The target is ribosomal-protein-alanine N-acetyltransferase from Actinomycetes, possibly just one domain of it. The site of interest includes a helix, several strands and neighbouring loops, with a mix of charged, polar and nonpolar side chains. All structures and binding effects described here are computed, not measured.

Target sequence: MSHRHADESGDRGWPTTLSAGSVMLRAPRMRDARVWSEIRIRNQEWLEQWEPTSTSPWHARNSPAAWRTMVTAFRKAGRSGQMAPFMIVYGGRLVGQISVSNIVHGALRSCTVGYWVDSAVAGRSVVPTALAMVIDHCFSVIGLHRVEVDIRPENAASLRVVAKLGLRREGYYERFLDIGGAWRDHVAFAVTVEELKGATMLSRLPTLPIATG

The starting design is a 92-residue minibinder: MPKLIIDMYKLGPDGTVLEKDRYTTESSSDRITREDYRKVMRAARRFIRKHREDFRKLGFTVKEVLVLAAYNFSRFGRPVLGLFRFRLRSVS

Predicted complex (target, then binder):
């Protein structure tokens, strides 16, 4: 008899919708192309400095056409249990992405989480709320033991996200990723399900973001 | 003239490196250009295609695997689908 949690799309916890306060996470859609592209293009200076070095200029790799290719690959990876890709929606408006990647089961039961958000909503606890929901989902539904987030030491905004959730600094990766044409150091943060002691990661946030108007 | 180098790894279970290859291109200018990056990406595509049976049964095309590699941070140091790792660097 097959293990029902191992074999089914959706049984691995994706696709799904997660919500807390005015923050909602959902699967990426083909029709997100125009809004996604608009946000990415407008936020070039905010985002590009933290993103891997690429073969193409920002406008080309963040075009609506680039989205359509990317979302097809992401949804296939999600259905196969290789990723759990989410769009971040705040107050009914698409504002970013958060994705679970490098999912390994068996003895490791681990993943990596990456995210970005529109600068217009930075500092409103949207990303901490999204990250908390994803961590809780990884533990309670996907069945993972450990979640890792790797952050450039210079990225103060991202460091504040993990600090707000109390993630443990686990290590330092020298020259880890090629960003902006050079190999960049990263700080590794992690949490295991035992560290929550039966509570949720979401419960570490004193308030939840509420979109006004 | 600066060089752009990509190390390409095929991974087995638990991240063991089963195969490694390298491609190097030296820029024709004093900076790494978009064409230098295109040469490197063509090398990565060839390496991915060489191993297409490992992901084709999972429903992925060569193009989709390359997109996943180019998108996330694992493109230069993290596994892609648990099957590949690519490390890209430049040398002045």
């Amino acid at each position: 008899m097959s293990h029902r949690h191992a074999d089914e799309s959706g049984d691995r916890g994706w696709p799904t919708t997660l919500s807390a306060g005015s923050v909602m996470l959902r699967a990426p859609r083909m029709r997100d192309a125009r809004v996604w592209s608009e946000i990415r293009i407008r936020n070039q200076e905010w985002l590009e400095q933290w993103e891997p070095t690429s073969t193409s200029p920002w406008h080309a790799r963040n075009s609506p056409a680039a989205w359509r290719t990317m979302v097809t690959a992401f949804r296939k990876a999600g259905r196969s249990g290789q990723m759990a890709p989410f769009m971040i929606v705040y107050g009914g408006r698409l504002v970013g992405q958060i994705s679970v990647s490098n999912i390994v089961h068996g003895a490791l039961r681990s993943c990596t989480v990456g995210y970005w958000v529109d600068s217009a909503v930075a500092g409103r606890s949207v990303v901490p709320t999204a990250l908390a929901m994803v961590i809780d989902h990884c533990f309670s539904v996907i069945g993972l033991h450990r979640v890792e987030v790797d952050i450039r030491p210079e990225n103060a905004a991202s460091l504040r996200v993990v600090a707000k959730l109390g993630l443990r600094r686990e290590g330092y990766y020298e020259r880890f990723l090629d960003i902006g044409g050079a190999w960049r150091d990263h700080v590794a943060f992690a949490v295991t399900v035992e560290e929550l002691k039966g509570a949720t990661m979401l419960s570490r946030l004193p308030t939840l973001p509420i979109a006004t108007g | 003239m600066p060089k752009l180098i990509i190390d390409m790894y095929k991974l087995g279970p638990d991240g063991t490196v089963l195969e490694k290859d390298r491609y190097t291109t030296e820029s024709s200018s004093d900076r790494i250009t978009r064409e230098d990056y295109r040469k490197v990406m063509r090398a990565a595509r060839r390496f991915i295609r060489k191993h297409r049976e490992d992901f084709r049964k999972l429903g992925f095309t060569v193009k989709e695997v390359l997109v996943l590699a180019a998108y996330n941070f694992s493109r230069f140091g993290r596994p892609v689908l648990g099957l590949f790792r690519f490390r890209l660097r430049s040398v002045s």

Each round makes substitutions in the parent, meaning the best binder so far, and is judged against it.

Round 1 changes arginine 34 to tryptophan in the binder's first helix and phenylalanine 73 to isoleucine in its second. The starting design cannot be placed reliably on the target, so neither residue has known partners. The variant is predicted to bind worse and is dropped. Its placement is also uncertain, leaving no contacts to explain the decline.

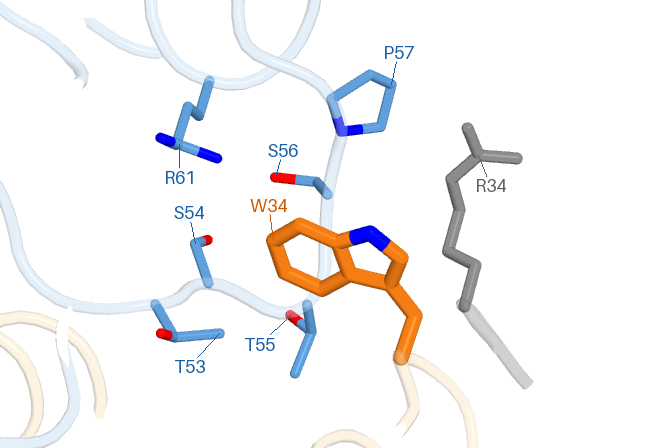
Arginine 34 to tryptophan near target Thr55, Pro57 and Arg61, with the old side chain gray, the new one orange and target residues blue. Each close-up shows one of several predicted models, with close polar atoms joined by dashes; the discussion ignores those that don't recur across predictions.

Round 2 changes glycine 59 to alanine, adding a methyl group in a loop with no established contacts. This mutant is expected to bind less avidly than the parent. It has no dependable pose either, so the cause is unclear.

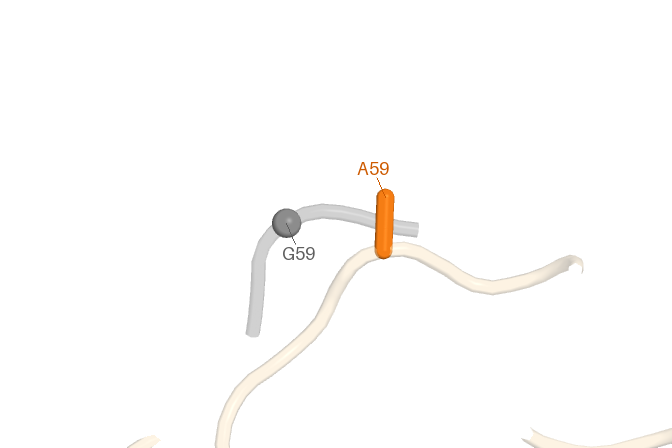
Glycine 59 to alanine, with no target residue near enough to draw.

Round 3 changes leucine 68 to phenylalanine in the second helix, again with no known partners. The binder's predicted hold loosens. The ring may be too bulky, but without a settled pose that is a guess.

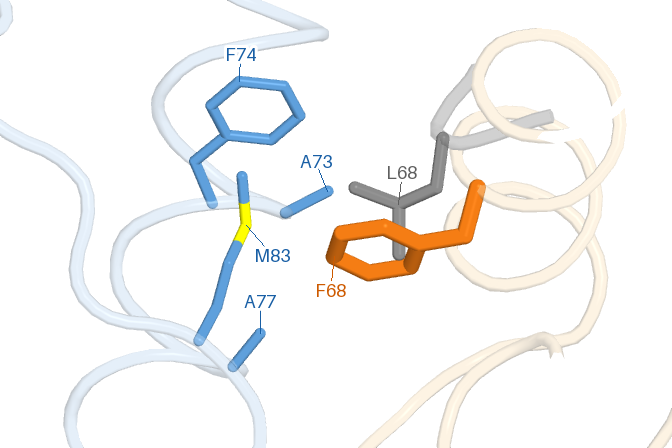
Leucine 68 to phenylalanine beside target Ala73, Phe74, Ala77 and Met83.

Round 4 changes valine 67 to alanine, one step back along the same unplaced helix. The expected effect on affinity is detrimental. Alanine offers less nonpolar surface, though no reliable structure shows whether that matters.

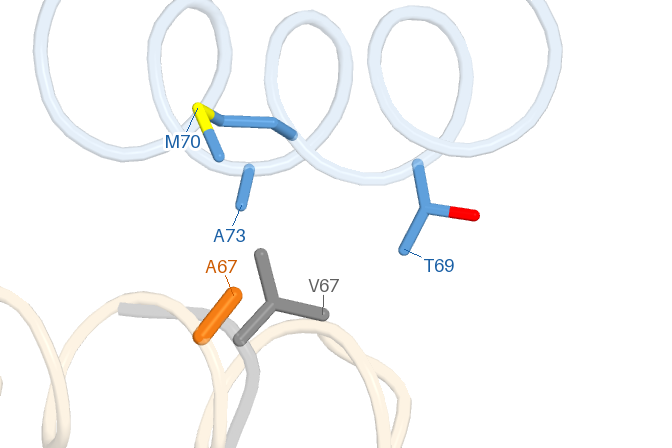
Valine 67 to alanine beside target Thr69, Met70 and Ala73.

Round 5 changes arginine 75 to lysine, another second-helix position with undefined contacts. The variant is predicted to bind worse, despite keeping the positive charge. Its pose remains unresolved and offers no explanation, and the starting design is still the parent.

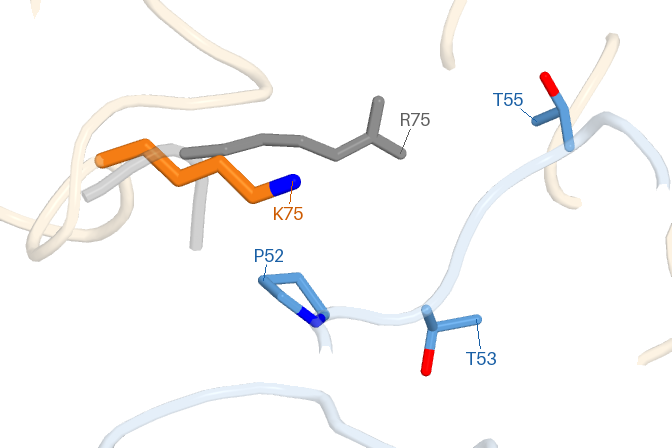
Arginine 75 to lysine near target Pro52, Thr53 and Thr55.

Round 6 changes proline 79 to methionine in the third strand, where no partner can yet be assigned. The mutant is expected to bind far more avidly, and it becomes the parent. The binder now has a credible pose, yet Met79 only grazes target Asn102. The benefit may therefore lie in removing proline, which lacks a backbone amide hydrogen and often distorts strands. A more regular strand could present its neighbours better.

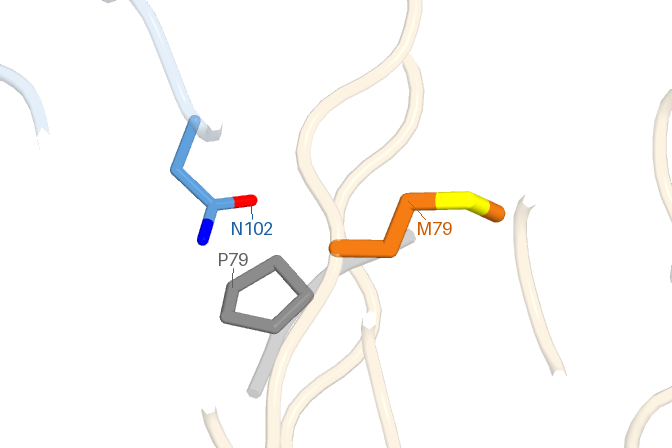
Proline 79 to methionine beside target Asn102.

Round 7 changes phenylalanine 60 to leucine and threonine 61 to aspartate, both in a loop. Phe60 rests against target Lys76 and Ala77, while Thr61 has no lasting contact. The predicted hold tightens, and both substitutions are carried forward. Leu60 still leans on Lys76, and Asp61 has no regular partner. Elsewhere, binder Leu58 gains a backbone hydrogen bond to target Ser80 and packing against Gln82, and binder Arg78 forms a salt bridge with Asp150. Binder Gly59, Tyr71 and Ser92 lose contacts with target Lys76, Met83 and Arg175, respectively. The loop may seat better, but neither substitution can be credited alone.

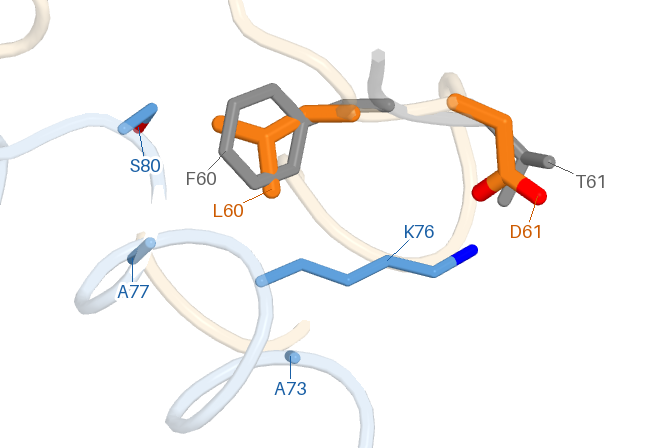
Phenylalanine 60 to leucine and threonine 61 to aspartate near target Ala73, Lys76, Ala77 and Ser80.

Round 8 changes serine 90 to aspartate in the fourth strand, where the serine lies against target Trp183. The expected effect on affinity is strongly detrimental, and the parent stays. The variant can no longer be placed with confidence. Plausibly, a negative charge is costly to shield from water beside the tryptophan ring.

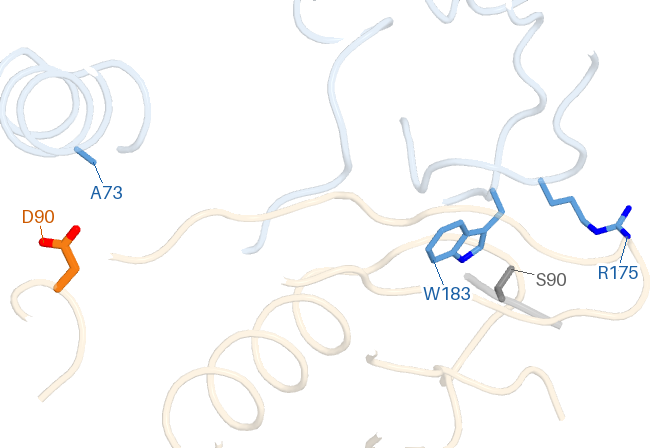
Serine 90 to aspartate, overlaid on the parent's pose, with target Arg175 and Trp183.

Round 9 changes arginine 38 to glutamine and serine 90 to alanine. Arg38, in the first helix, just brushes target Thr55, and Ser90 meets Trp183. The variant is predicted to bind about equally and is not adopted. Gln38 has no consistent contact, while Ala90 keeps the packing on Trp183. Unless the two effects cancel, neither the arginine nor the serine hydroxyl contributes much.

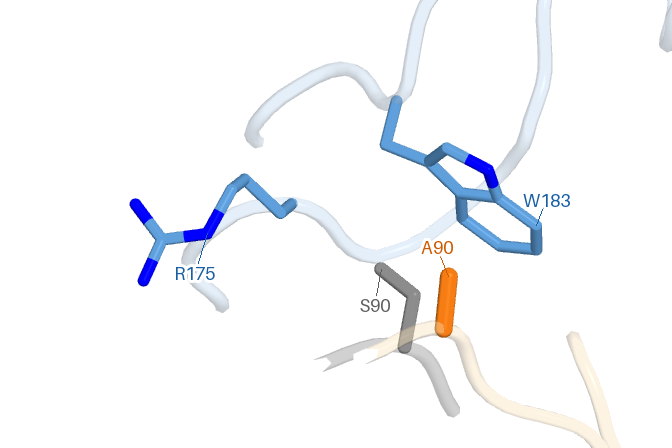
Serine 90 to alanine beside target Arg175 and Trp183.

Round 10 changes isoleucine 6 to leucine in the first strand, isoleucine 48 to alanine in the first helix, and glutamate 64 to aspartate in the second. Only Glu64 regularly touches the target, packing on Ala73 and Lys76 and forming a salt bridge with the lysine. The mutant is expected to bind more avidly, so all three substitutions enter the parent. Asp64 keeps those contacts, and Leu6 and Ala48 make no steady ones. Binder Asp61 now also pairs with target Lys76, and binder Tyr37 packs against and hydrogen-bonds to Asp178, while the Arg78 bridge to target Asp150 disappears. Two carboxylates around one lysine may help, although the individual substitutions are not separated.

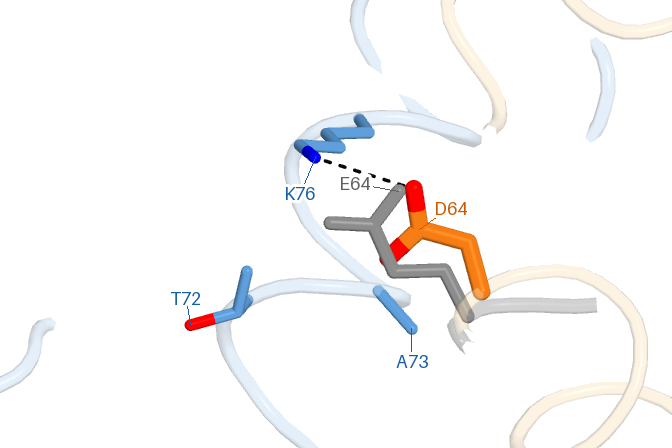
Glutamate 64 to aspartate beside target Thr72, Ala73 and Lys76.

Round 11 changes serine 90 to arginine, at the contact with target Trp183. The predicted hold is essentially unchanged, and serine stays. Arg90 also lies against the ring. With serine, alanine and arginine all apparently tolerated, aspartate's problem looks more like negative charge than size.

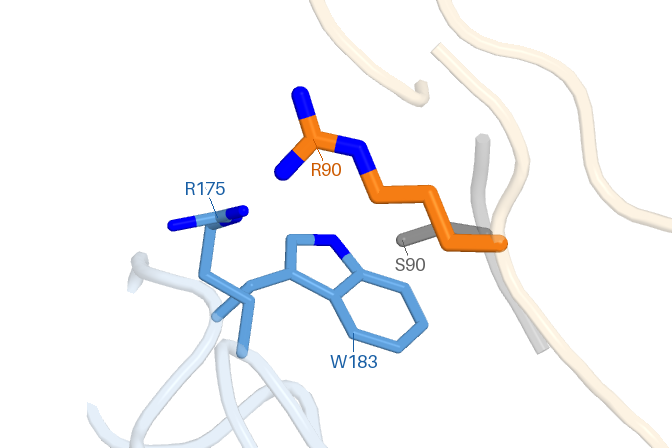
Serine 90 to arginine beside target Arg175 and Trp183.

Round 12 changes leucine 60 to proline. In this parent, the leucine nestles against target Lys76 and Ala77. The expected effect on affinity is severely detrimental, and the variant is discarded. No reliable pose survives. Phenylalanine and leucine both fit here, so proline's rigid backbone may deform the loop while also giving up nonpolar reach.

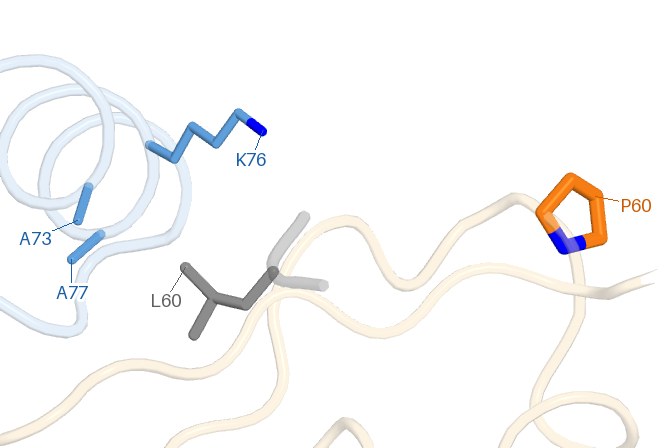
Leucine 60 to proline, overlaid on the parent's pose, with target Ala73, Lys76 and Ala77.

Round 13 changes aspartate 64 to glutamate and leucine 81 to phenylalanine. Asp64 engages target Ala73 and Lys76, and Leu81, in the third strand, packs against target Gln82. The variant is predicted to bind much worse and is set aside. Both new residues keep these contacts, but binder Leu58 leaves Gln82, and binder Asp61 and Arg78 lose their salt bridges to Lys76 and Glu148. The ring might crowd Leu58, or the longer acid might displace Asp61. This round cannot distinguish the two.

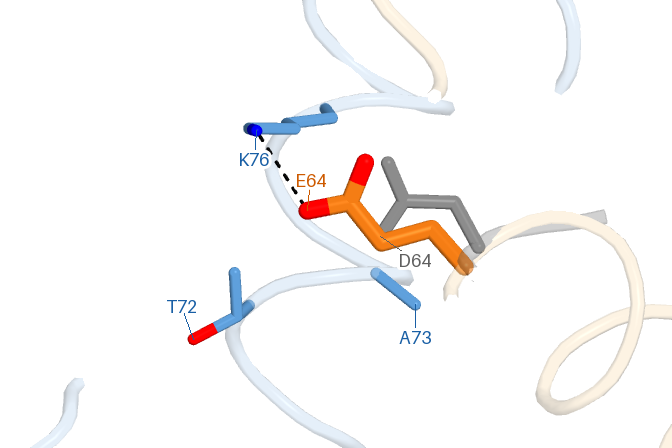
Aspartate 64 to glutamate beside target Thr72, Ala73 and Lys76.

Round 14 changes leucine 81 to asparagine and glycine 82 to aspartate. Both meet target Gln82, the leucine by packing and the loop glycine through a backbone hydrogen bond. The mutant is expected to bind far less avidly, so the parent remains. The pose shifts, leaving Asn81 only skimming Gln82 and Asp82 only skimming target Val104. Lost nonpolar surface, or loss of a backbone shape that glycine allows, could be responsible.

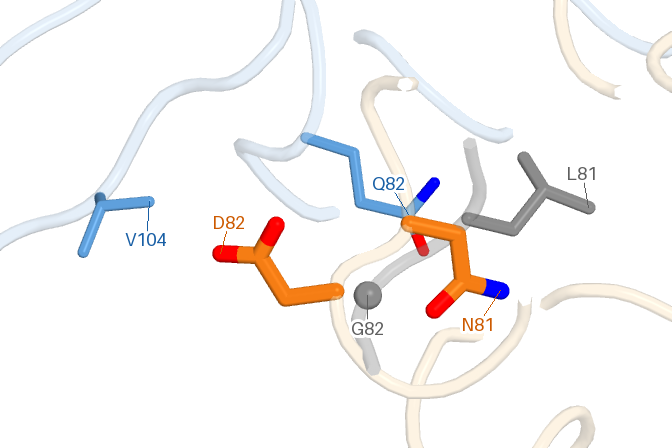
Leucine 81 to asparagine and glycine 82 to aspartate, with the parent overlaid on the new pose, near target Gln82 and Val104.

Round 15 changes arginine 75 to methionine. The arginine forms a salt bridge with target Glu51 but also sits near the like-charged Arg40. The predicted hold stays about the same, and arginine is retained. Met75 packs against target Gly114, binder Arg34 and Tyr37 gain contacts with Thr55, and binder Arg78 regains Asp150. Giving up an attraction and a repulsion together may roughly break even.

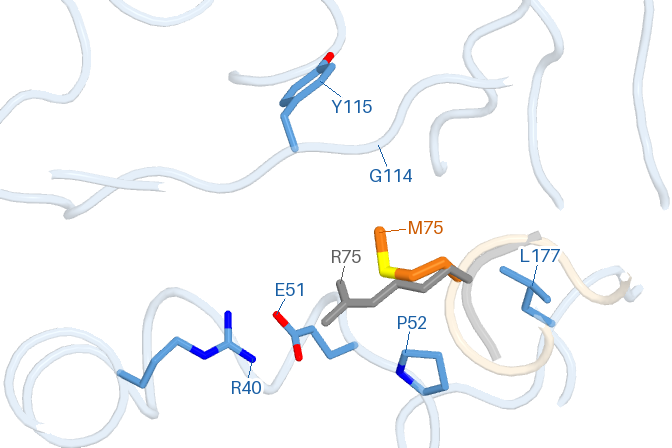
Arginine 75 to methionine among target Arg40, Glu51, Pro52 and Gly114.

Round 16 changes glycine 77 to lysine, in a loop that lightly touches target Leu177. The expected effect on affinity is detrimental, so glycine stays. The lysine actually adds packing, against Leu177 and Trp183, so contacts do not explain the result. The turn between helix and strand may need glycine's backbone freedom.

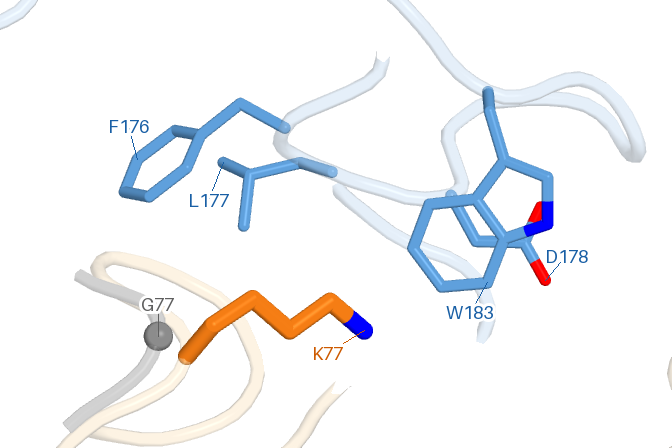
Glycine 77 to lysine near target Phe176, Leu177, Asp178 and Trp183.

Round 17 changes arginine 34 to asparagine and glycine 77 to tryptophan. Arg34 rests on target Thr55, and Gly77 grazes Leu177. The variant is predicted to bind much worse and is dropped. Asn34 still meets Thr55, and Trp77 packs against Leu177 and Trp183. However, binder Leu4 loses Trp183, and binder Tyr37 loses Asp178. As with lysine, a side chain at 77 may cost more than it adds, though the substitution at 34 could share the blame.

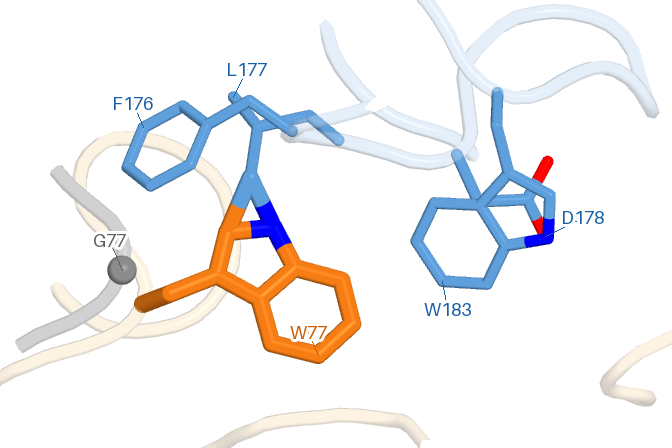
Glycine 77 to tryptophan near target Phe176, Leu177, Asp178 and Trp183.

Round 18 changes phenylalanine 73 to glutamine in the second helix, where the ring makes only glancing contact with target Leu177. The mutant is expected to bind far less avidly and is not kept. Gln73 brushes target Pro52 and Leu177, and binder Val67 gains Met70, but binder Leu4 and Tyr37 stop packing on Trp183 and Asp178. The phenylalanine may support the binder's own core, positioning other residues. That would also fit round 1, where isoleucine replaced it alongside another substitution.

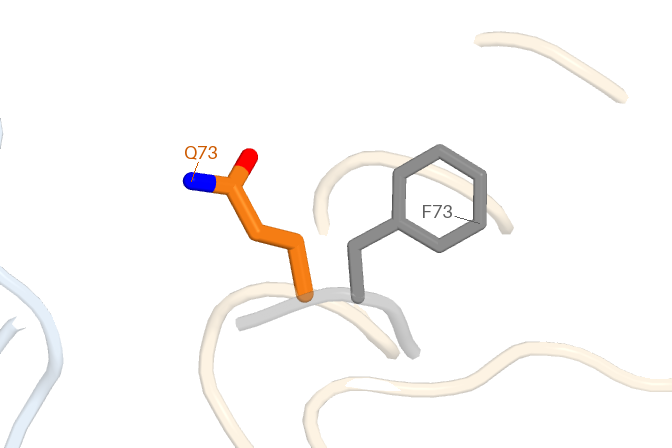
Phenylalanine 73 to glutamine, with no target residue close enough to draw.

The best design overall is the one from round 10, carrying Leu6, Ala48, Leu60, Asp61, Asp64 and Met79. It has a confidently modelled interface and is predicted to bind far better than the start.

Final sequence: MPKLILDMYKLGPDGTVLEKDRYTTESSSDRITREDYRKVMRAARRFARKHREDFRKLGLDVKDVLVLAAYNFSRFGRMVLGLFRFRLRSVS

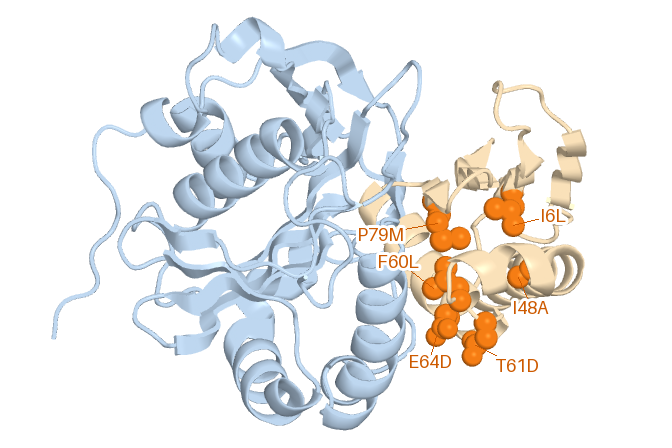
The final complex, with the target pale blue, the binder pale orange and side chains that differ from the start as orange spheres.

Along the target's helix, the predictions favor nonpolar side chains, binder Leu60, Val67, Leu68 and Tyr71, covering target Ala73, Phe74, Lys76 and Ala77, with acids at binder positions 61 and 64 flanking the lysine. Target Gln82 takes packing from binder Leu58 and Leu81 and a backbone hydrogen bond from Gly82. Further backbone bonds join binder Leu58 to target Ser80 and binder Val80 to target Asn102.

Across the rest of the modelled site, binder Phe76 lies on target Ser101 and Thr112 through Gly114, binder Arg78 pairs with Glu148, Tyr37 meets Asp178, and Leu4 packs on Trp183, though these binder positions were never varied. Binder position 75 accepts arginine or methionine, and position 90 accepts serine, alanine or arginine.

The predictions also favor keeping the binder's Gly77 and Phe73 and, less certainly, Leu81 and Gly82. They argue against proline at 60 or 79, aspartate at 90, and adding bulk at 77 merely to touch more of the target.